The target is an Hpt domain-containing protein from Roseobacteraceae, possibly a single domain of it.

Target sequence: MCRQISRSPLQRLLVAIGGGRDDLDELRSEYLSMAPELVQRLIGAHARGDLETLRITAHELKYNARDFGAEDLADLCEALERRARQGADIDRGELDKIAAAEENARVLLARLDLSDV

Starting minibinder sequence: EEEEEEERRRRRRRRLLRIRILARHFEEDVEEIKEDGKSAEAIRERVEALEERSHEELQEEFGDEADEEDVEELKKLVERIIEKVLR

A model of the two together, with the target as the first chain:
Amino acid sequence: MCRQISRSPLQRLLVAIGGGRDDLDELRSEYLSMAPELVQRLIGAHARGDLETLRITAHELKYNARDFGAEDLADLCEALERRARQGADIDRGELDKIAAAEENARVLLARLDLSDV
Amino acid sequence: EEEEEEERRRRRRRRLLRIRILARHFEEDVEEIKEDGKSAEAIRERVEALEERSHEELQEEFGDEADEEDVEELKKLVERIIEKVLR
């Protein structure tokens, strides 16, 4: 299996929490449950034209993705956050890319052996 | 009883983990601000806003469960980061 989750952020997260890999595994489980819900919140906020909710949600997903080494997803969320902050037009295609990146990261992260971190 | 106390310890540990993560996110934001090369006054204003945001996030996530010790821990971590990054 090809490694597509960056390990550096996971190592930094482990240090930051001052805990063991059991704690990291618990945080991973929470991320895997929460990330798809955040994507749905982005989609709903976009459909309503709610730029504030869109910005806040993109910010949250960005940092959670960075914590777990999902750098492509984090980059997409950062771009979305920036556009929402500026009041720029946001097309649905940008959200579709985020949804696809989240699904890809979710599958890879769920399979990652945390003992290697 | 011991089971209830152990669950209380687990919830407290969970809150501490999340507080440390919030402080990490704050540090990343501060490093980005520092790289922007703006005036010292502009940097201070943005850092203060970020600090307020970190405390707001703690309250949004935990509400009544976040006690004074939790708030003080976040404050301590944030102040240490400010001293480290901004001198």

All structures and effects on binding described here are computed, and are best taken as a prediction model's plausible estimates rather than measurements.

The first variant carried L17→H in binder helix 1, where the leucine packed against target I17 and D23. Predicted binding was about the same, and the starting design remained the template, the best design so far. Histidine touched the same residues, suggesting that this partly polar site accepts either side chain.

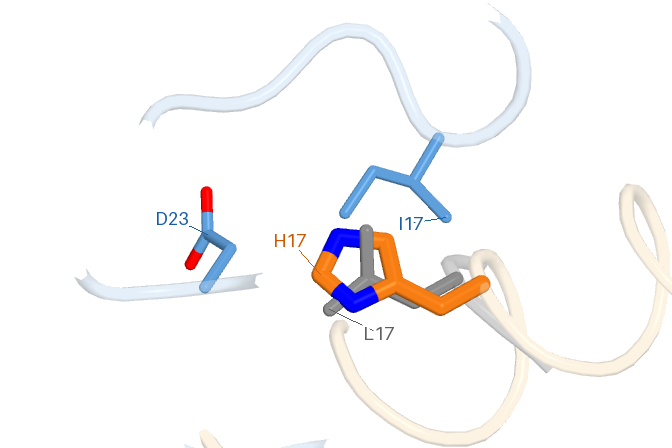
L17→H beside target I17 and D23, with the old side chain gray, the new one orange and target residues blue. These views use one predicted model apiece and draw its polar contacts as dashes; the text follows the consensus of the predictions, so the two can differ.

R13→K + R20→K + R24→P replaced three helix 1 arginines. R13 formed a salt bridge with target D23, R20 lay against target A16 and hydrogen-bonded to the I17 backbone, and R24 reached target P9, R12, L13 and D67. The variant was predicted to bind far worse. It could not be placed reliably on the target. Lysine offers fewer hydrogen bonds than arginine and proline disturbs helices, but these effects could not be separated.

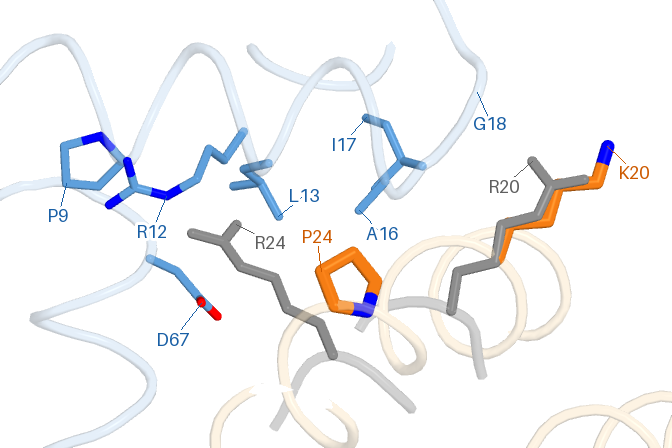
R24→P and R20→K, overlaid on the template's pose, near target R12, L13, A16, I17 and D67.

E60→R altered a helix 2 residue with no stable target contact. The substitution was computed to be favorable and entered the template. The arginine formed a salt bridge with target E60, which probably outweighed its proximity to target R41. Binder R18 and D29 also gained hydrogen bonds to target N64 and H59, respectively.

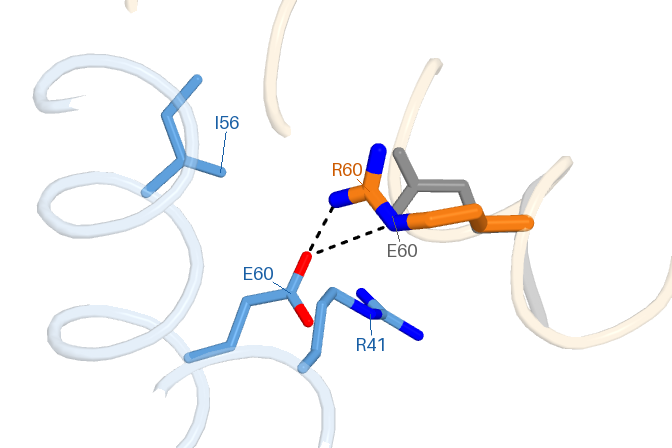
E60→R near target R41, I56 and E60, with the earlier binder overlaid on the new pose.

In R10→K + R20→N + E57→H, R10 had only grazed target E26, R20 had bonded to the target I17 backbone, and E57 had rested against the like-charged target E60. The combination was computed to be roughly neutral and was not kept. K10 and N20 made no lasting contacts, whereas H57 hydrogen-bonded to target E60, so gain and loss may have canceled.

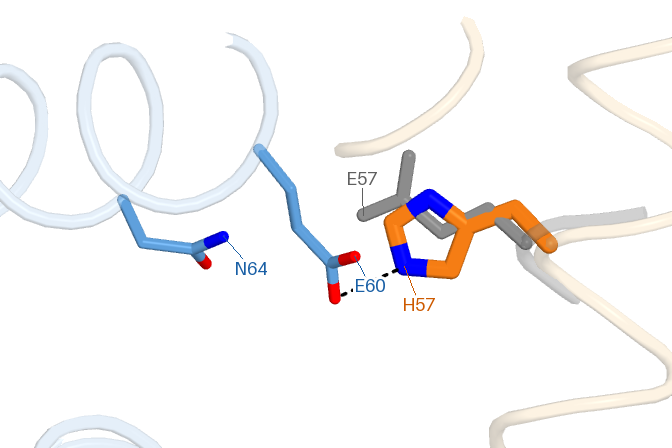
E57→H beside target E60 and N64.

H25→F + E28→N + D29→E changed the helix 1 residues packed around target Y63. H25 also hydrogen-bonded to target D67, and D29 to target H59 and Y63. Binding was predicted to be far worse. No dependable binding mode emerged, perhaps because this hydrogen-bond network was disrupted, although no single substitution could be blamed.

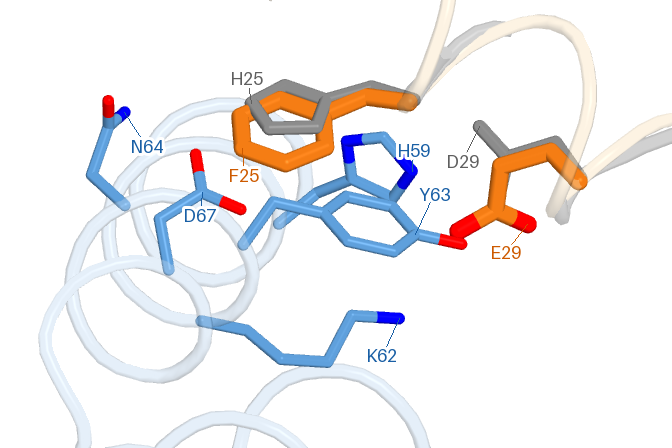
H25→F and D29→E, overlaid on the template's pose, near target H59, Y63 and D67.

D36→E lengthened a helix 1 side chain that did not engage the target. Predicted binding hardly changed, and the template stood. The glutamate likewise stayed clear of the interface.

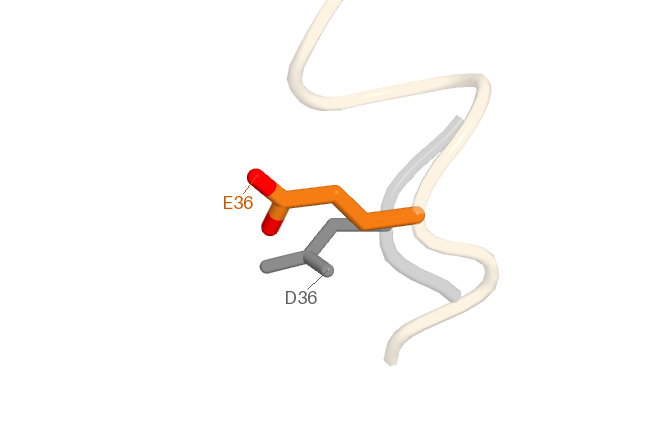
D36→E, with no target residue near enough to be drawn.

R13→S replaced the arginine paired with target D23. This was computed to be strongly unfavorable. The position of the binder became uncertain, presumably because a short, neutral serine cannot supply the salt bridge. Since lysine had appeared here in another poorly ranked variant, charge alone might not suffice.

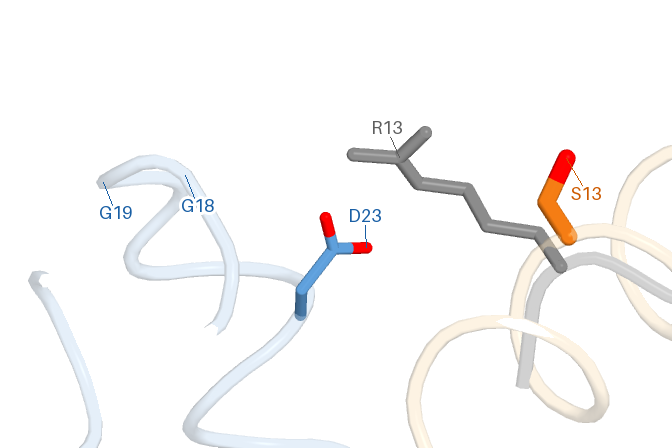
R13→S near target G18, G19 and D23.

R53→E reversed the charge of a helix 2 residue lying close to target R55. The variant was predicted to bind far better and became the template. E53 formed a salt bridge with target R55, so the gain likely came from turning a repulsion into an attraction.

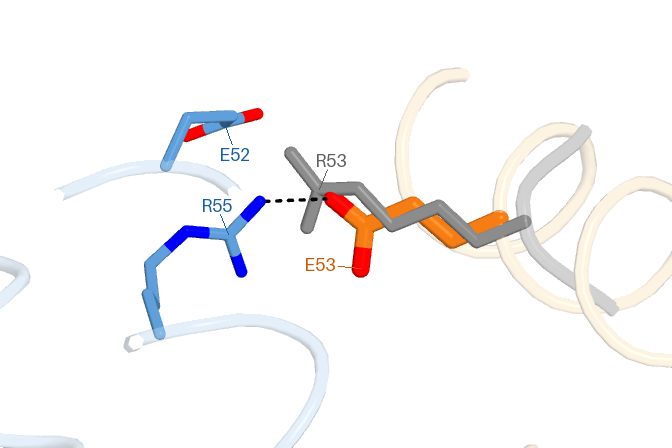
R53→E beside target E52 and R55.

L50→Y replaced a helix 2 leucine that had no persistent contact with the target. The computed effect was strongly unfavorable. The tyrosine gained no contact, and binder D29 lost its packing against target H59 and its backbone hydrogen bond with target Y63. The larger ring may have disturbed the neighboring interface indirectly.

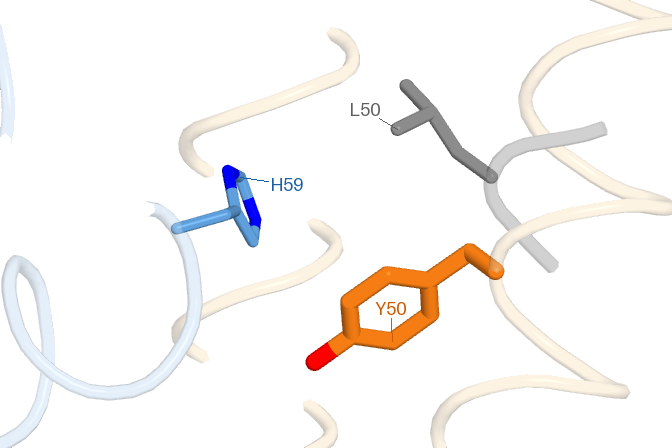
L50→Y near target H59.

E56→D shortened another helix 2 residue without a regular target partner. The variant was predicted to bind about as well as the template, which was retained. Aspartate preserved the charge and also made no contact.

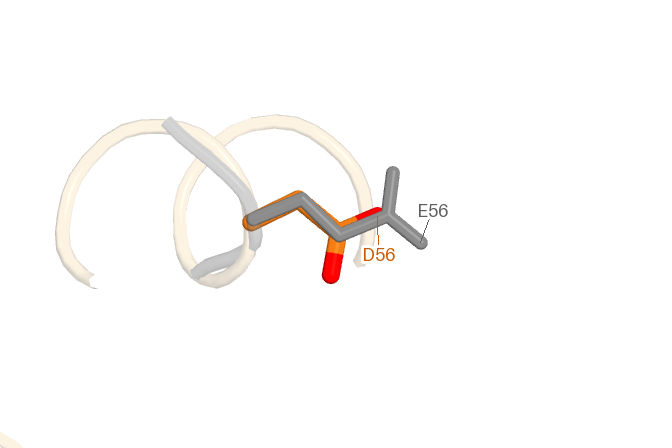
E56→D, with no target residue within drawing range.

R13→Q + E53→D + R60→A altered the binder's salt-bridge partners for target D23, R55 and E60, respectively. Much worse binding was predicted. Q13 lost its contact and A60 merely brushed target R41, while D53 kept its bridge but lay near the like-charged target E52. Removal of the arginine bridges was a plausible cause, though the individual contributions were unresolved.

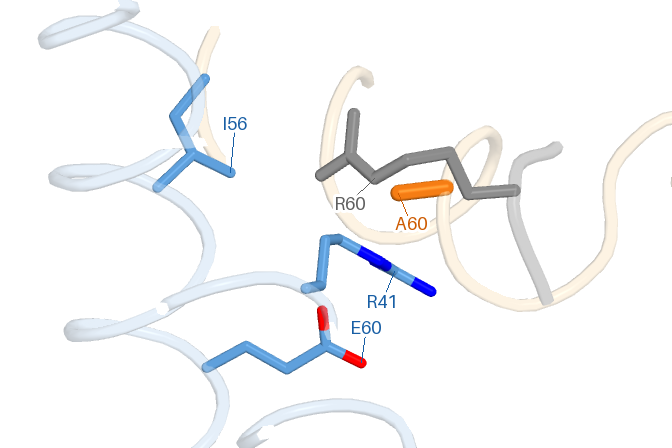
R60→A near target R41, I56 and E60.

H25→F was next made alone, replacing the histidine that packed against target Y63 and hydrogen-bonded to target D67. It was computed to be highly unfavorable. The model found no reliable arrangement for the complex. Phenylalanine retains a ring but cannot donate a hydrogen bond, which suggests that target D67 needs a polar partner here.

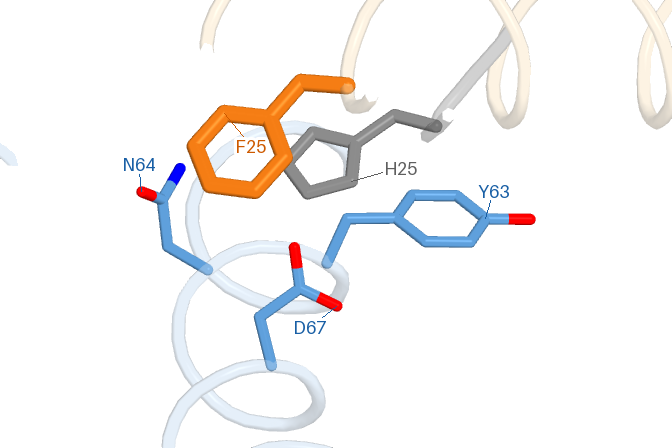
H25→F beside target Y63, N64 and D67.

D29→H replaced the aspartate that packed against and hydrogen-bonded to target H59 and Y63. This variant was predicted to bind much worse. Its placement was uncertain. Together with the earlier variant containing glutamate here, the result suggested that the site suits a short carboxylate.

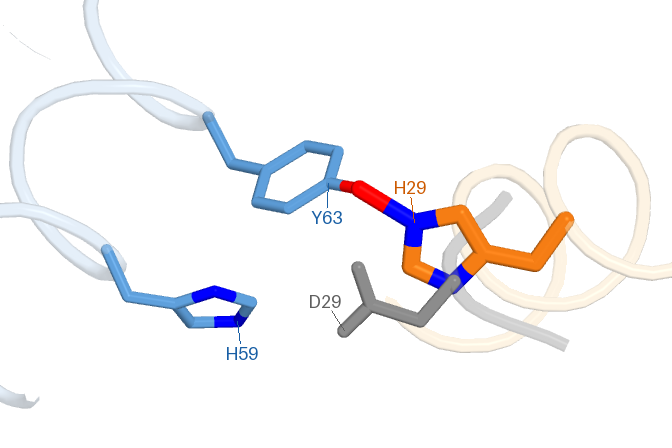
D29→H beside target H59 and Y63.

In L17→M + R24→P + H55→V, L17 had packed against target I17 and D23, R24 by now only skimmed target A16, and H55 in helix 2 had no steady partner. The set was computed to be unfavorable. M17 additionally reached target L27, P24 and V55 made no contacts, and binder E28 gained a salt bridge with target R66, but binder D29 lost its backbone hydrogen bond with target Y63. Proline or valine may have destabilized the helices.

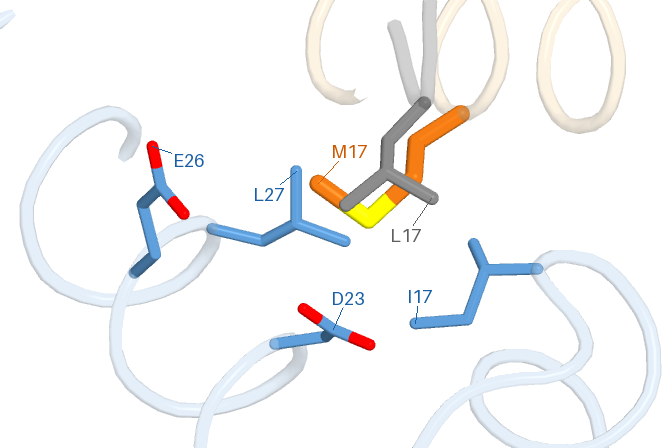
L17→M among target I17, D23, E26 and L27.

R60→Y exchanged the arginine that bridged to target E60 and lay near target R41. Predicted binding was far worse. The tyrosine packed against and hydrogen-bonded to target R41, but the salt bridge was gone, and binder D29 lost its hold on target H59 and its backbone bond with target Y63. Pairing with target E60 thus appeared to matter more than relieving the repulsion from target R41.

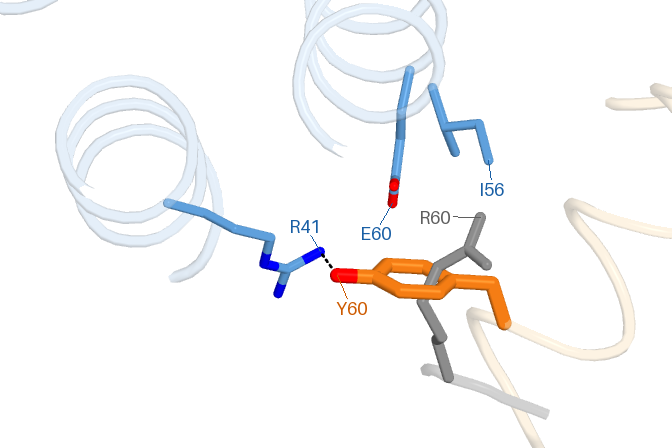
R60→Y near target R41, I56 and E60.

R18→L + R24→V + G37→I replaced an arginine hydrogen-bonded to target N64, another in marginal contact with target A16, and a loop glycine with no target contact. Together they were computed to be very unfavorable. No trustworthy complex was obtained. The lost hydrogen bond or a stiffened loop could each have contributed.

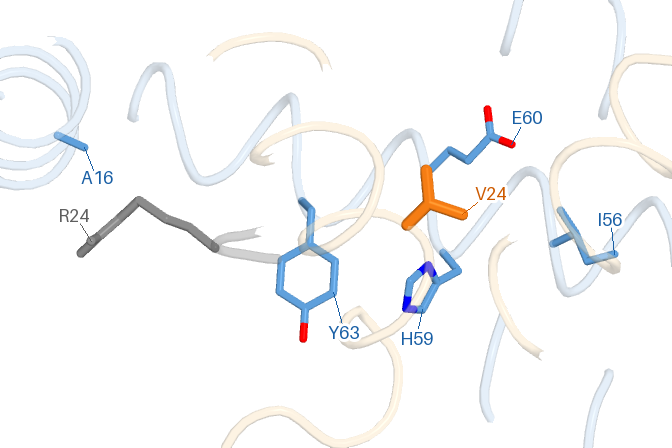
R24→V, overlaid on the template's pose, with target A16, I56, H59, E60 and Y63.

I21→M + E28→R + D36→E lay entirely in helix 1, where I21 packed against target L13, I17 and L27, E28 leaned on target Y63, and D36 was free. The variant was predicted to bind better and was adopted as the template. M21 kept target L13 and L27 and gave up I17 while reaching D67 and F68. R28 stayed on target Y63 and added a salt bridge with D67. Since D36→E had been neutral alone and again touched nothing, the gain probably arose from the flexible methionine, the new ion pair, or both.

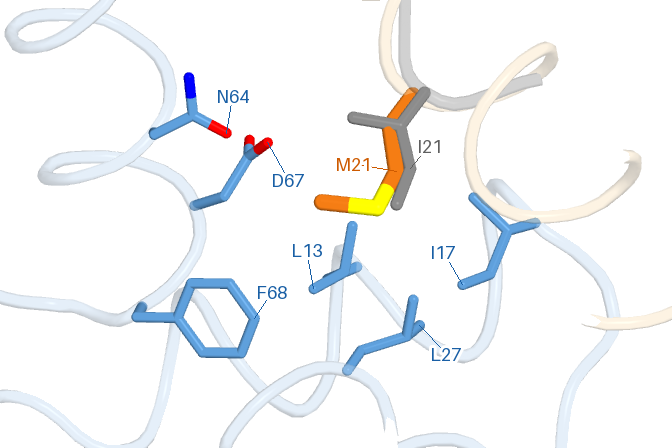
I21→M among target L13, I17, L27, D67 and F68.

R14→M + R18→Q + E53→S replaced residues that formed, in order, a salt bridge with target E30, a hydrogen bond with target N64 and a salt bridge with target R55. Worse binding was predicted. M14 packed against target D23, E26 and L27, Q18 touched target L27, and S53 had no partner. The added packing apparently did not make up for the lost polar interactions.

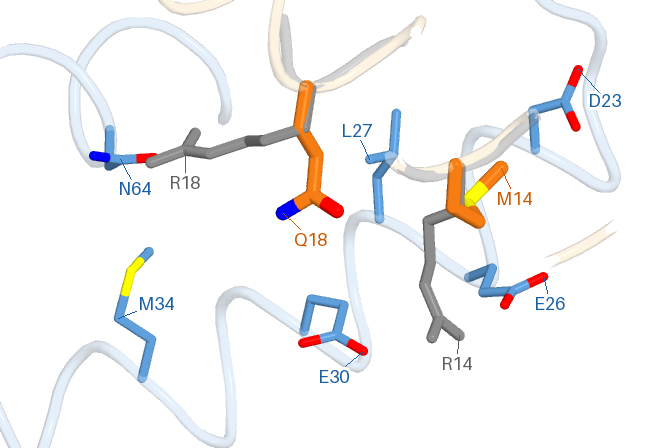
R14→M and R18→Q near target D23, E26, L27, E30 and N64.

In L17→M + E32→S + E53→M, L17 had packed against target I17, D23 and L27, E32 had sat near the like-charged target E78, and E53 had bridged to target R55. The combination was computed to be strongly unfavorable. M17 kept the same neighbors, S32 left the interface, and M53 packed against target H59. Binder M21 lost target F68, and binder D29 lost its backbone bond with target Y63. Loss of the bridge at position 53 may have contributed, though it was not isolated.

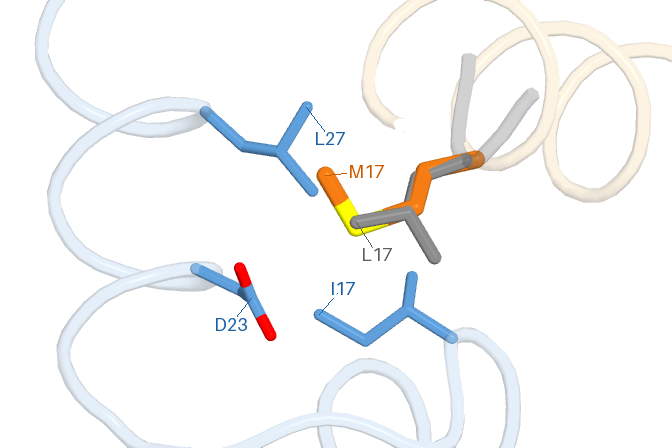
L17→M beside target I17, D23 and L27.

The best design overall carried I21→M + E28→R + D36→E + R53→E + E60→R. It was predicted to bind far better than the starting design, with a confidently modelled interface.

Final sequence: EEEEEEERRRRRRRRLLRIRMLARHFERDVEEIKEEGKSAEAIRERVEALEEESHEELQREFGDEADEEDVEELKKLVERIIEKVLR

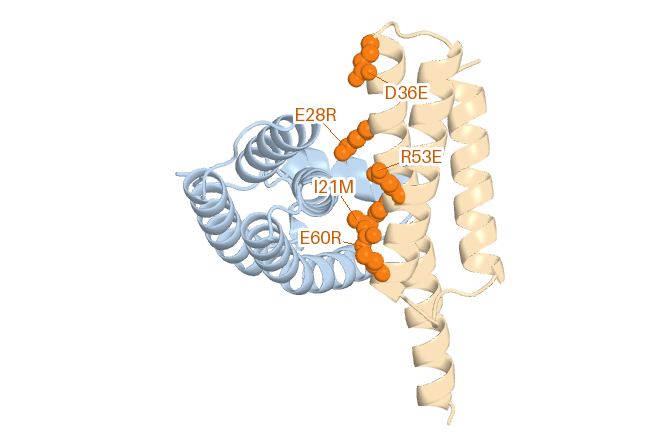
The final complex, with the target pale blue, the binder pale orange and side chains that differ from the start as orange spheres.

For this target, the predictions favored complementary charges along both binder helices. The best-supported choices were arginine at binder position 13 for target D23, glutamate at 53 for target R55 and arginine at 60 for target E60. Around target H59, Y63 and D67, they favored a hydrogen-bonding histidine at binder position 25 and a short aspartate at 29. Support from combined substitutions only was found for methionine at 21 against target L13, L27 and F68, and for arginines at 14, 18 and 28 facing target E30, N64 and D67. Binder position 17 tolerated leucine or histidine, and 36 and 56 tolerated either acidic residue. The predictions disfavored placing a positive charge opposite target R55, trading salt bridges or hydrogen bonds for packing, and enlarging binder L50 to tyrosine, and no variant with proline in helix 1 fared well.